Refining a minibinder against an 8-oxo-dGTP diphosphatase

The target is an 8-oxo-dGTP diphosphatase from Roseobacteraceae, a type of enzyme that hydrolyses an oxidized nucleotide before it can enter DNA.

Target sequence: MRDFSDFDGAKVAILKGARLVTILRDDTPDIPFPNMWDLPGGGRESGESAELCVLRELREELALRLEPDQLTWKKRYAEGRQGEHVTWFFVAEMPDLDEGGLRLGSEGQAWRMIDTERFLRMENAVPHLKARLAEYLGSRARGG

Starting binder, 67 residues: QSSSNLSEELKKYFANILIGILKDGKKFLSEEEFNKFAAEYIESFKEAVGFTDEEVQEIIKEFEKSQ

In silico complex, binder last:
Amino acid sequence: MRDFSDFDGAKVAILKGARLVTILRDDTPDIPFPNMWDLPGGGRESGESAELCVLRELREELALRLEPDQLTWKKRYAEGRQGEHVTWFFVAEMPDLDEGGLRLGSEGQAWRMIDTERFLRMENAVPHLKARLAEYLGSRARGG
Amino acid sequence: QSSSNLSEELKKYFANILIGILKDGKKFLSEEEFNKFAAEYIESFKEAVGFTDEEVQEIIKEFEKSQ
């Protein structure tokens, strides 16, 4: 019997007003979407919850500490040919984010605040992340 | 109350965003991966933005025309 684990990884869109925290993926053929703009996040470790996973990744990738209650929207996505890759997508609206405190970790080429609308239109941003962010923005625009 | 309807202008904005994302997906994903990606995100966009079935068909037609 196959164990259908609850998730493999988590990503977060951190919005400072109309701008988005992004990370440029390494330019190597050994990874998917090389040299493309990505959002913070990564793979699950040690049985952690999705919230703890993405908070850990923020500390590792950007030296950024958030509290779980700052993750104000989340959605689960099943990917892969058989839905075998499960990823959580979080959003944190942070109008007071201290950009000067961010430090790129050991992976990725760079980090950048990119205009959110520009990110959605960029050819070199990870397509799944653009779709998920745009879904959130549409839902937010419709919300009561 | 449930979600409110978006203006025609905002719906057009999100429709154009979806079309661009589909073009990028087509470019970077295998055919099998793209088909799954498109089916899932067209449906999720319809729900999130509040597109009618007719608006979804127009989006798909516009995407296909651009290929």

The site is largely the target's helical stretch from Glu117 to Arg142, flanked by Phe33, Met36 and the segment from Tyr77 to Arg81. The binder meets it with two helices, their connecting loop and an N-terminal tail.

All structures here are predicted, and every outcome is computed from their interfaces, not measured. Each trial edits the incumbent, the best design so far, and is compared with it. Edits always refer to binder positions.

Trial 1. N5Q, L6W and A48E together are predicted to be very harmful. In the incumbent's tail, Asn5 has no lasting contact, while Leu6 rests against target Ala141 and Arg142. Binder Ala48, in helix 2, lies against target Glu135. The variant has no reliable docked model. A glutamate beside Glu135 could be repelled, and tryptophan may be too bulky for the tail, but the effects cannot be separated. The starting design stays.

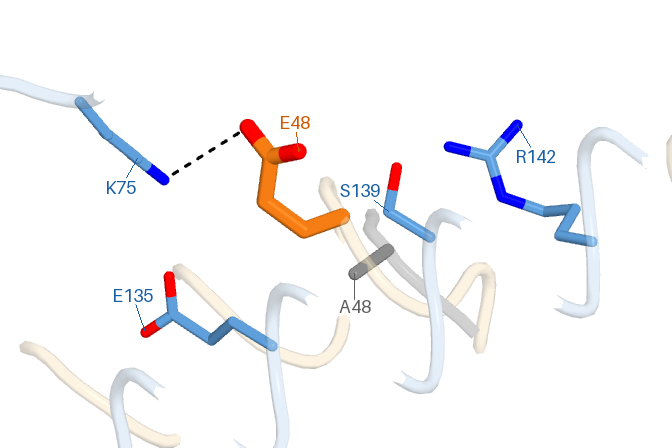
A48E near target Glu135, Ser139 and Arg142, with the old side chain gray, the new one orange and target residues blue. Dashes in these pictures mark polar contacts in a single prediction; the text counts only contacts that most of the models share.

Trial 2. With F28H, predicted affinity is far lower. Binder Phe28, at the end of helix 1, sits against target Met36 and Pro127, and with histidine there the binder cannot be placed with confidence. A smaller, more polar ring plausibly covers this nonpolar patch less well in this design. The edit is dropped.

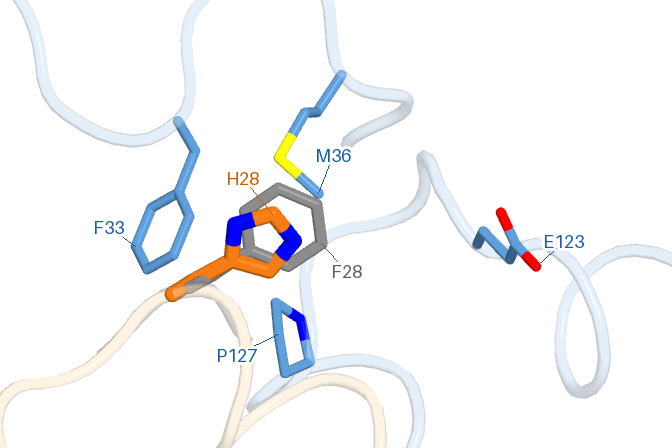
F28H overlaid on the incumbent's pose, with target Phe33, Met36, Glu123 and Pro127.

Trial 3. The combination of I17T, L29R and F37L underperforms badly in silico and is set aside. Binder Ile17 in helix 1 leans on target Arg121, Leu29 in the connecting loop touches Phe33 and His128, and Phe37 in helix 2 covers Pro127, His128 and Ala131. No convincing complex emerges. Each edit shrinks a hydrophobic side chain or makes it polar, so any could be responsible.

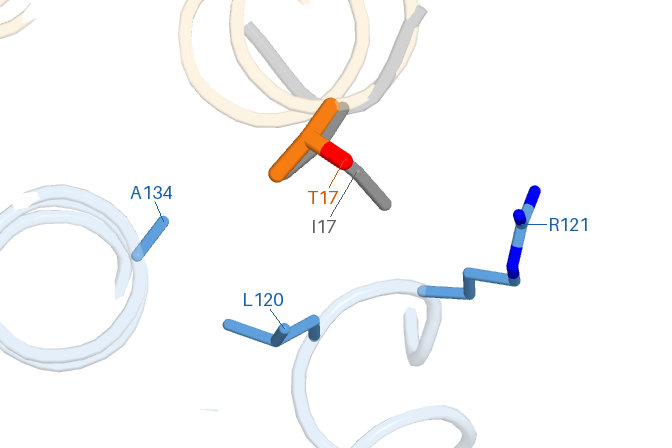
I17T overlaid on the incumbent's pose, with target Leu120, Arg121 and Ala134.

Trial 4. K36R is predicted to bind better. Binder Lys36, in helix 2, lies against target Gly80. Arginine keeps that contact and adds a hydrogen bond to the glycine's backbone, while binder Phe45 gains contact with target Glu135. As the charge is unchanged, the benefit may come from the reach and hydrogen bonding of the guanidinium group. This variant becomes the incumbent.

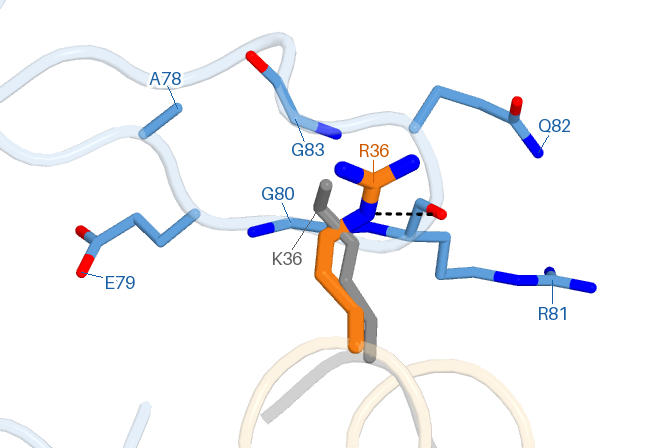
K36R beside target Glu79, Gly80, Arg81 and Gln82.

Trial 5. Y41A is predicted to bind far worse. Binder Tyr41, in helix 2, rests on target Ala131, and the alanine variant yields no trustworthy pose. Cutting a large ring back to a methyl group probably leaves a gap against the target's helix. Tyrosine stays.

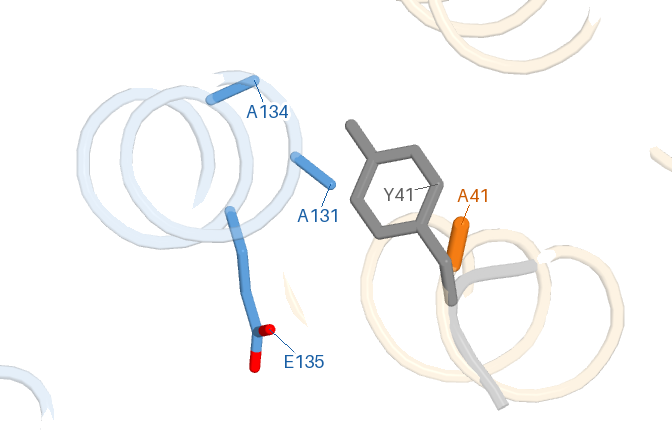
Y41A overlaid on the incumbent's pose, with target Ala131, Ala134 and Glu135.

Trial 6. For I21L, F28A and L29A, predicted affinity falls steeply. Binder Ile21, in helix 1, fits against target Lys130 and Ala131, while Phe28 and Leu29 together cover Met36, Pro127, Phe33 and His128. The variant's placement is uncertain. Stripping two neighbouring hydrophobic side chains is a likely cause, though the changed branching at position 21 may contribute. None of the edits is kept.

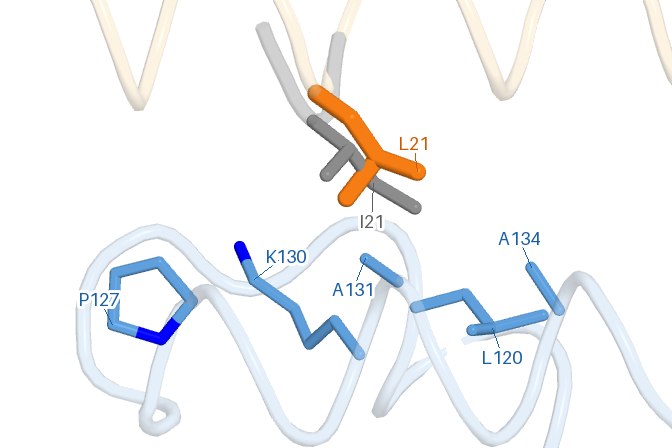
I21L near target Pro127, Lys130, Ala131 and Ala134.

Trial 7. Y13E, F28G and Y41M are predicted to be severely harmful as a group. Binder Tyr13, in helix 1, contacts target Glu117, so glutamate there would bring like charges together. Glycine at position 28 leaves nothing to cover Met36 and Pro127, and methionine at 41 replaces the ring over Ala131 with a flexible chain. With no dependable pose, these remain possible explanations. The incumbent stands.

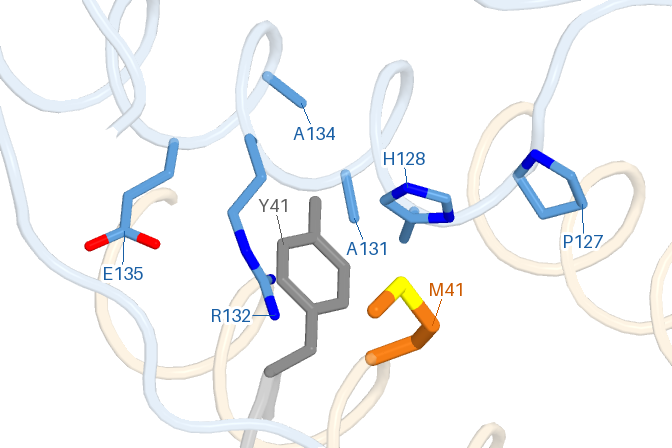
Y41M near target His128, Ala131, Arg132 and Glu135.

Trial 8. A variant carrying F28E, E32K and E33M is predicted to bind much worse and is discarded. Binder Glu32, early in helix 2, forms a salt bridge with target Arg81, which lysine would turn into a repulsion. Glutamate at position 28 would put a charge on Met36 and Pro127, whereas binder Glu33 has no persistent contact to lose. No credible binding mode is found, and the blame cannot be divided.

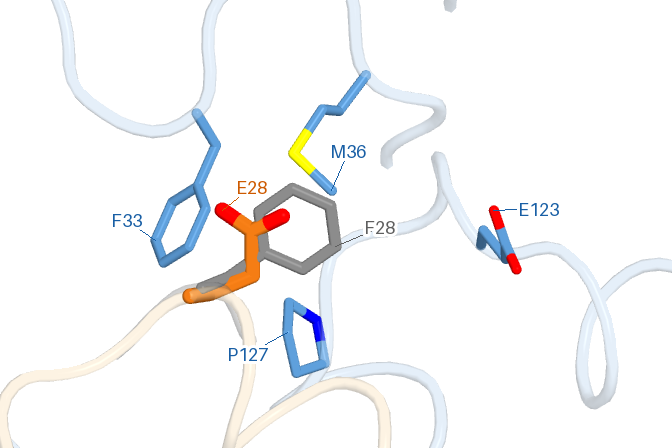
F28E overlaid on the incumbent's pose, with target Phe33, Met36, Glu123 and Pro127.

Trial 9. F28M underperforms in silico. Methionine reaches the same target residues as phenylalanine, Met36 and Pro127. Binder Ile17 even gains contact with target Leu120, and binder Asp24 with Glu123, so the contacts do not explain the decline. A flexible chain may simply fit here less snugly than a flat ring. Phe28 is retained.

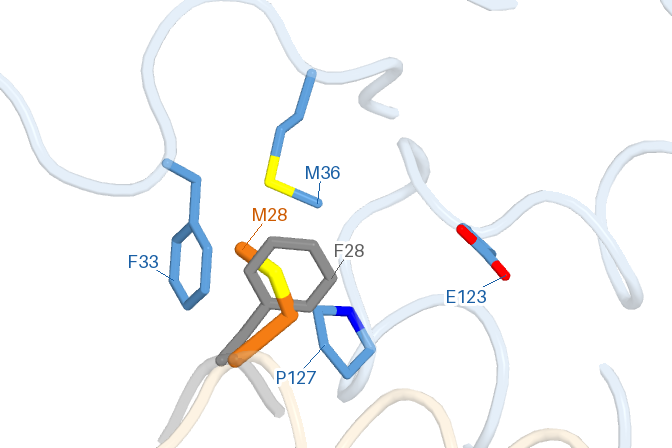
F28M with target Phe33, Met36, Glu123 and Pro127.

Trial 10. L6F, F14L and E33L give a far lower predicted affinity. Binder Phe14, in helix 1, spreads over target Leu137, Gly138 and Ala141, next to where Leu6 meets Ala141 and Arg142. Glu33 has no regular partner. The variant does not dock convincingly, perhaps because swapping the aromatic and aliphatic shapes at positions 6 and 14 spoils their joint fit. Nothing is carried forward.

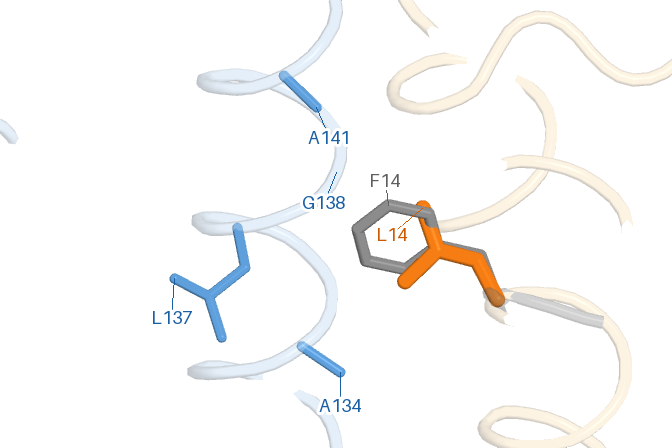
F14L overlaid on the incumbent's pose, with target Leu137, Gly138 and Ala141.

Trial 11. Combining L6F, F14M and R36K is predicted to be very harmful. Lysine undoes the edit that gave a hydrogen bond to target Gly80, and the binder's position becomes uncertain. The starting design has a modelled interface with that same lysine, so suspicion falls mainly on the changes at positions 6 and 14, near target Ala141. The incumbent is unchanged.

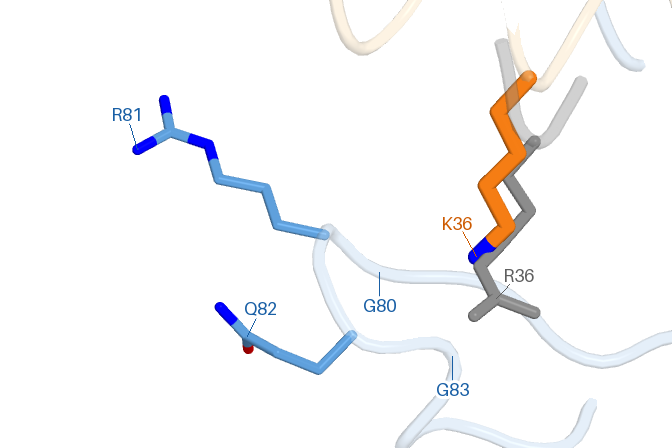
R36K beside target Gly80, Arg81 and Gln82.

Trial 12. With L6K, K27N and F28E, the design underperforms by a wide margin in silico. Binder Lys27, in helix 1, forms a salt bridge with target Glu123 that neutral asparagine cannot make. The other edits bring a positive charge toward target Arg142 and a negative one onto Met36 and Pro127. All are plausible liabilities, no reliable pose results, and the set is dropped.

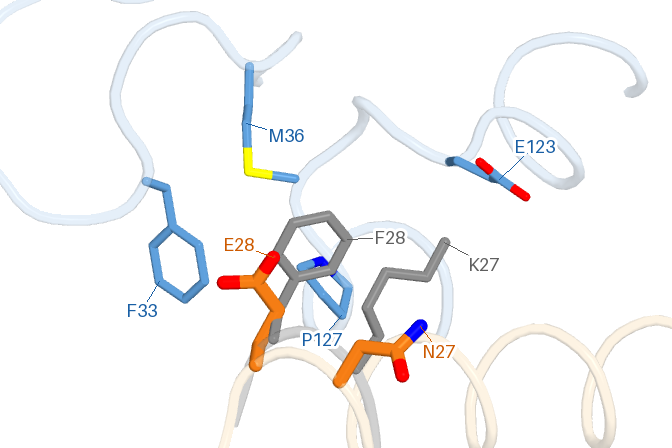
F28E and K27N with target Phe33, Met36, Glu123 and Pro127.

Trial 13. R36L is predicted to bind far better. Leucine gives up the hydrogen bond to target Gly80 but nestles against both Gly80 and Arg81. Elsewhere, binder Tyr41 gains target Glu79 and Phe45 moves from Glu135 to Ala131, while Phe14 loses Ala141 and Phe28 loses Pro127. Removing a positive charge beside target Arg81 may be worth more than the lost hydrogen bond. The leucine variant takes over as incumbent.

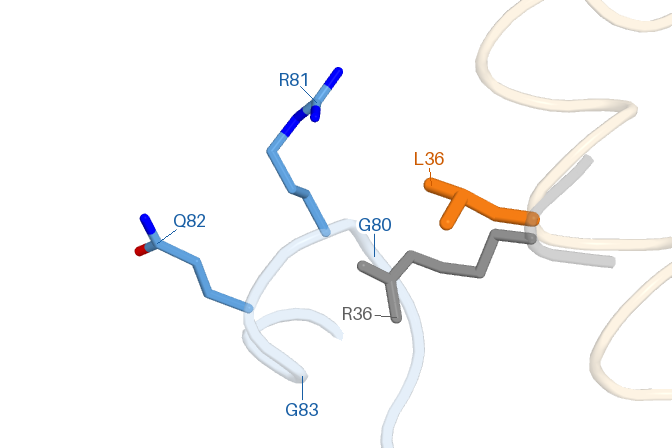
R36L beside target Gly80, Arg81 and Gln82.

Trial 14. Predicted affinity is lower with S2E, S3A and I21V. In the tail, position 2 loses its faint contact with target Arg142 and Gly143, while position 3 still grazes Arg142. Valine touches Lys130 and Ala131 as isoleucine does, though with one carbon fewer. The shifts at binder Phe14, Phe28, Tyr41 and Phe45 from trial 13 all reverse. Looser packing at position 21 could be the cause, but the tail edits cannot be excluded. The incumbent stays.

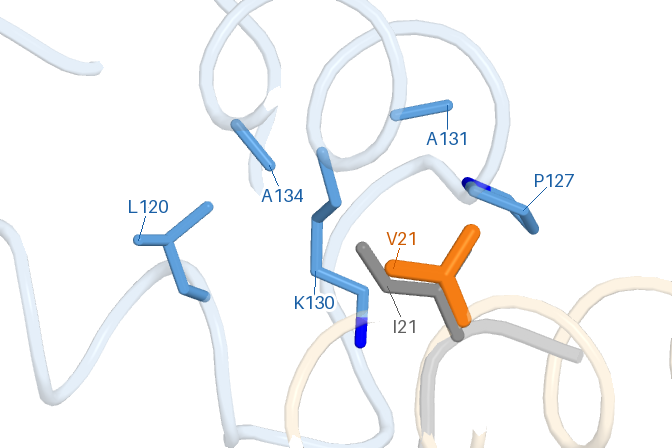
I21V near target Pro127, Lys130, Ala131 and Ala134.

Trial 15. The set F28H, E40Q and S44A outperforms the incumbent in silico. Binder Phe28 contacts target Met36 and Glu123, whereas histidine touches Met36 and Pro127 and hydrogen bonds to Glu123, including its backbone. In helix 2, glutamine at position 40 removes a negative charge close to target Glu79 and only brushes that strand. Alanine at 44 trades a hydrogen bond with Glu135 for simple packing. F28H alone is predicted to be very harmful in trial 2, so its effect apparently depends on the surrounding sequence. No single edit can take the credit, and all three are carried forward.

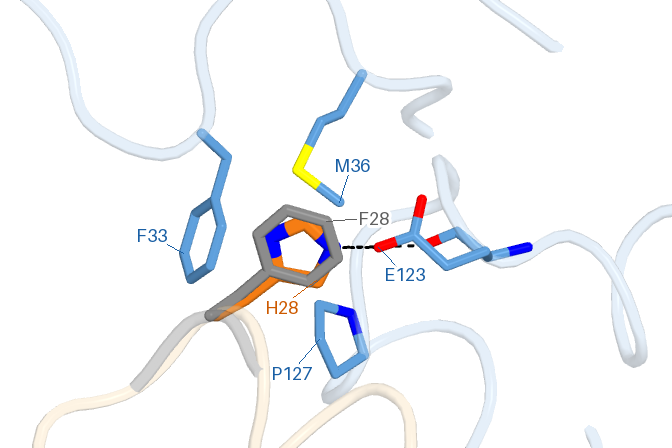
F28H with target Phe33, Met36, Glu123 and Pro127.

Trial 16. Y13F is predicted to be harmless, with no clear gain. Binder Tyr13 both lies against target Glu117 and hydrogen bonds to it, and phenylalanine keeps only the packing. The hydroxyl therefore seems to add little, as is common when water can compete for a hydrogen bond. The incumbent keeps tyrosine.

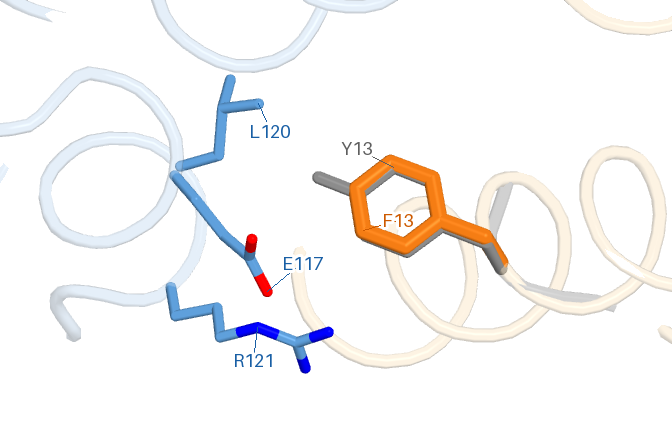
Y13F with target Glu117, Leu120 and Arg121.

Trial 17. L36S leaves predicted affinity about the same. In this incumbent, binder Leu36 only skims target Gly80 and Arg81. Serine makes no lasting contact, while binder Gln40 gains a hydrogen bond to target Glu79. This supports the inference that leucine's advantage comes more from lacking a positive charge than from its packing. Leucine stays.

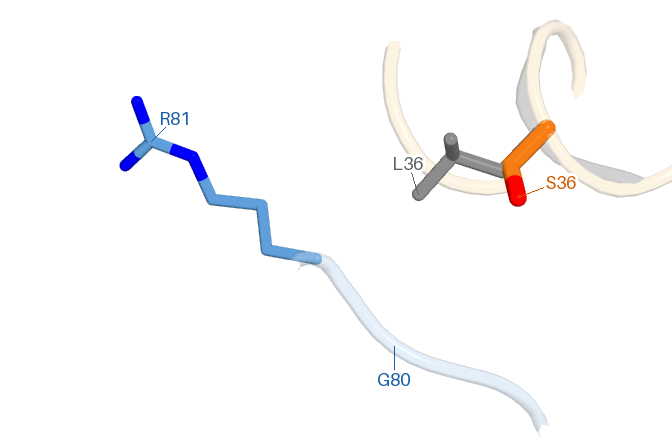
L36S beside target Gly80 and Arg81.

The best design overall is that of trial 15, which carries F28H, K36L, E40Q and S44A relative to the start. It has a confidently modelled interface and is predicted to bind far better than the starting binder.

Final sequence: QSSSNLSEELKKYFANILIGILKDGKKHLSEEEFNLFAAQYIEAFKEAVGFTDEEVQEIIKEFEKSQ

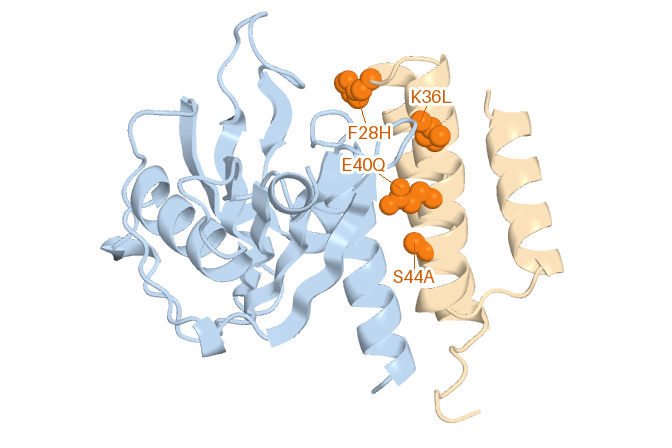
The final complex, with the target pale blue, the binder pale orange and side chains that differ from the start as orange spheres.

The predictions favor a binder that covers the target's helical surface with well-fitted hydrophobic side chains. Binder Ile21, Phe37, Tyr41 and Phe45 gather around target Ala131, and Tyr41 also hydrogen bonds to Glu79 and Arg132. Leu6 and Phe14 cover the region from Leu137 to Arg142, Ile17 meets Arg121, and Leu29 meets Phe33 and His128. Of these, only Tyr41 is tested alone, and the others rest on modelled contacts or combined edits. Position 28 does best with a ring against target Met36: phenylalanine, or histidine in a context where it hydrogen bonds to Glu123. Either tyrosine or phenylalanine serves at position 13.

Around this core, the predictions favor matching the target's charges. Binder Asp24 pairs with target Lys130 and Glu32 with Arg81, while Lys27 lies against Glu123. Position 36 does best uncharged, and its size seems to matter little. Neutral Gln40 and small Ala44 suit their places near Glu79 and Glu135, at least as part of a set. The changes to avoid are shrinking the central hydrophobic side chains, putting charge on the Met36 and Pro127 patch, and bringing like charges together at the rim.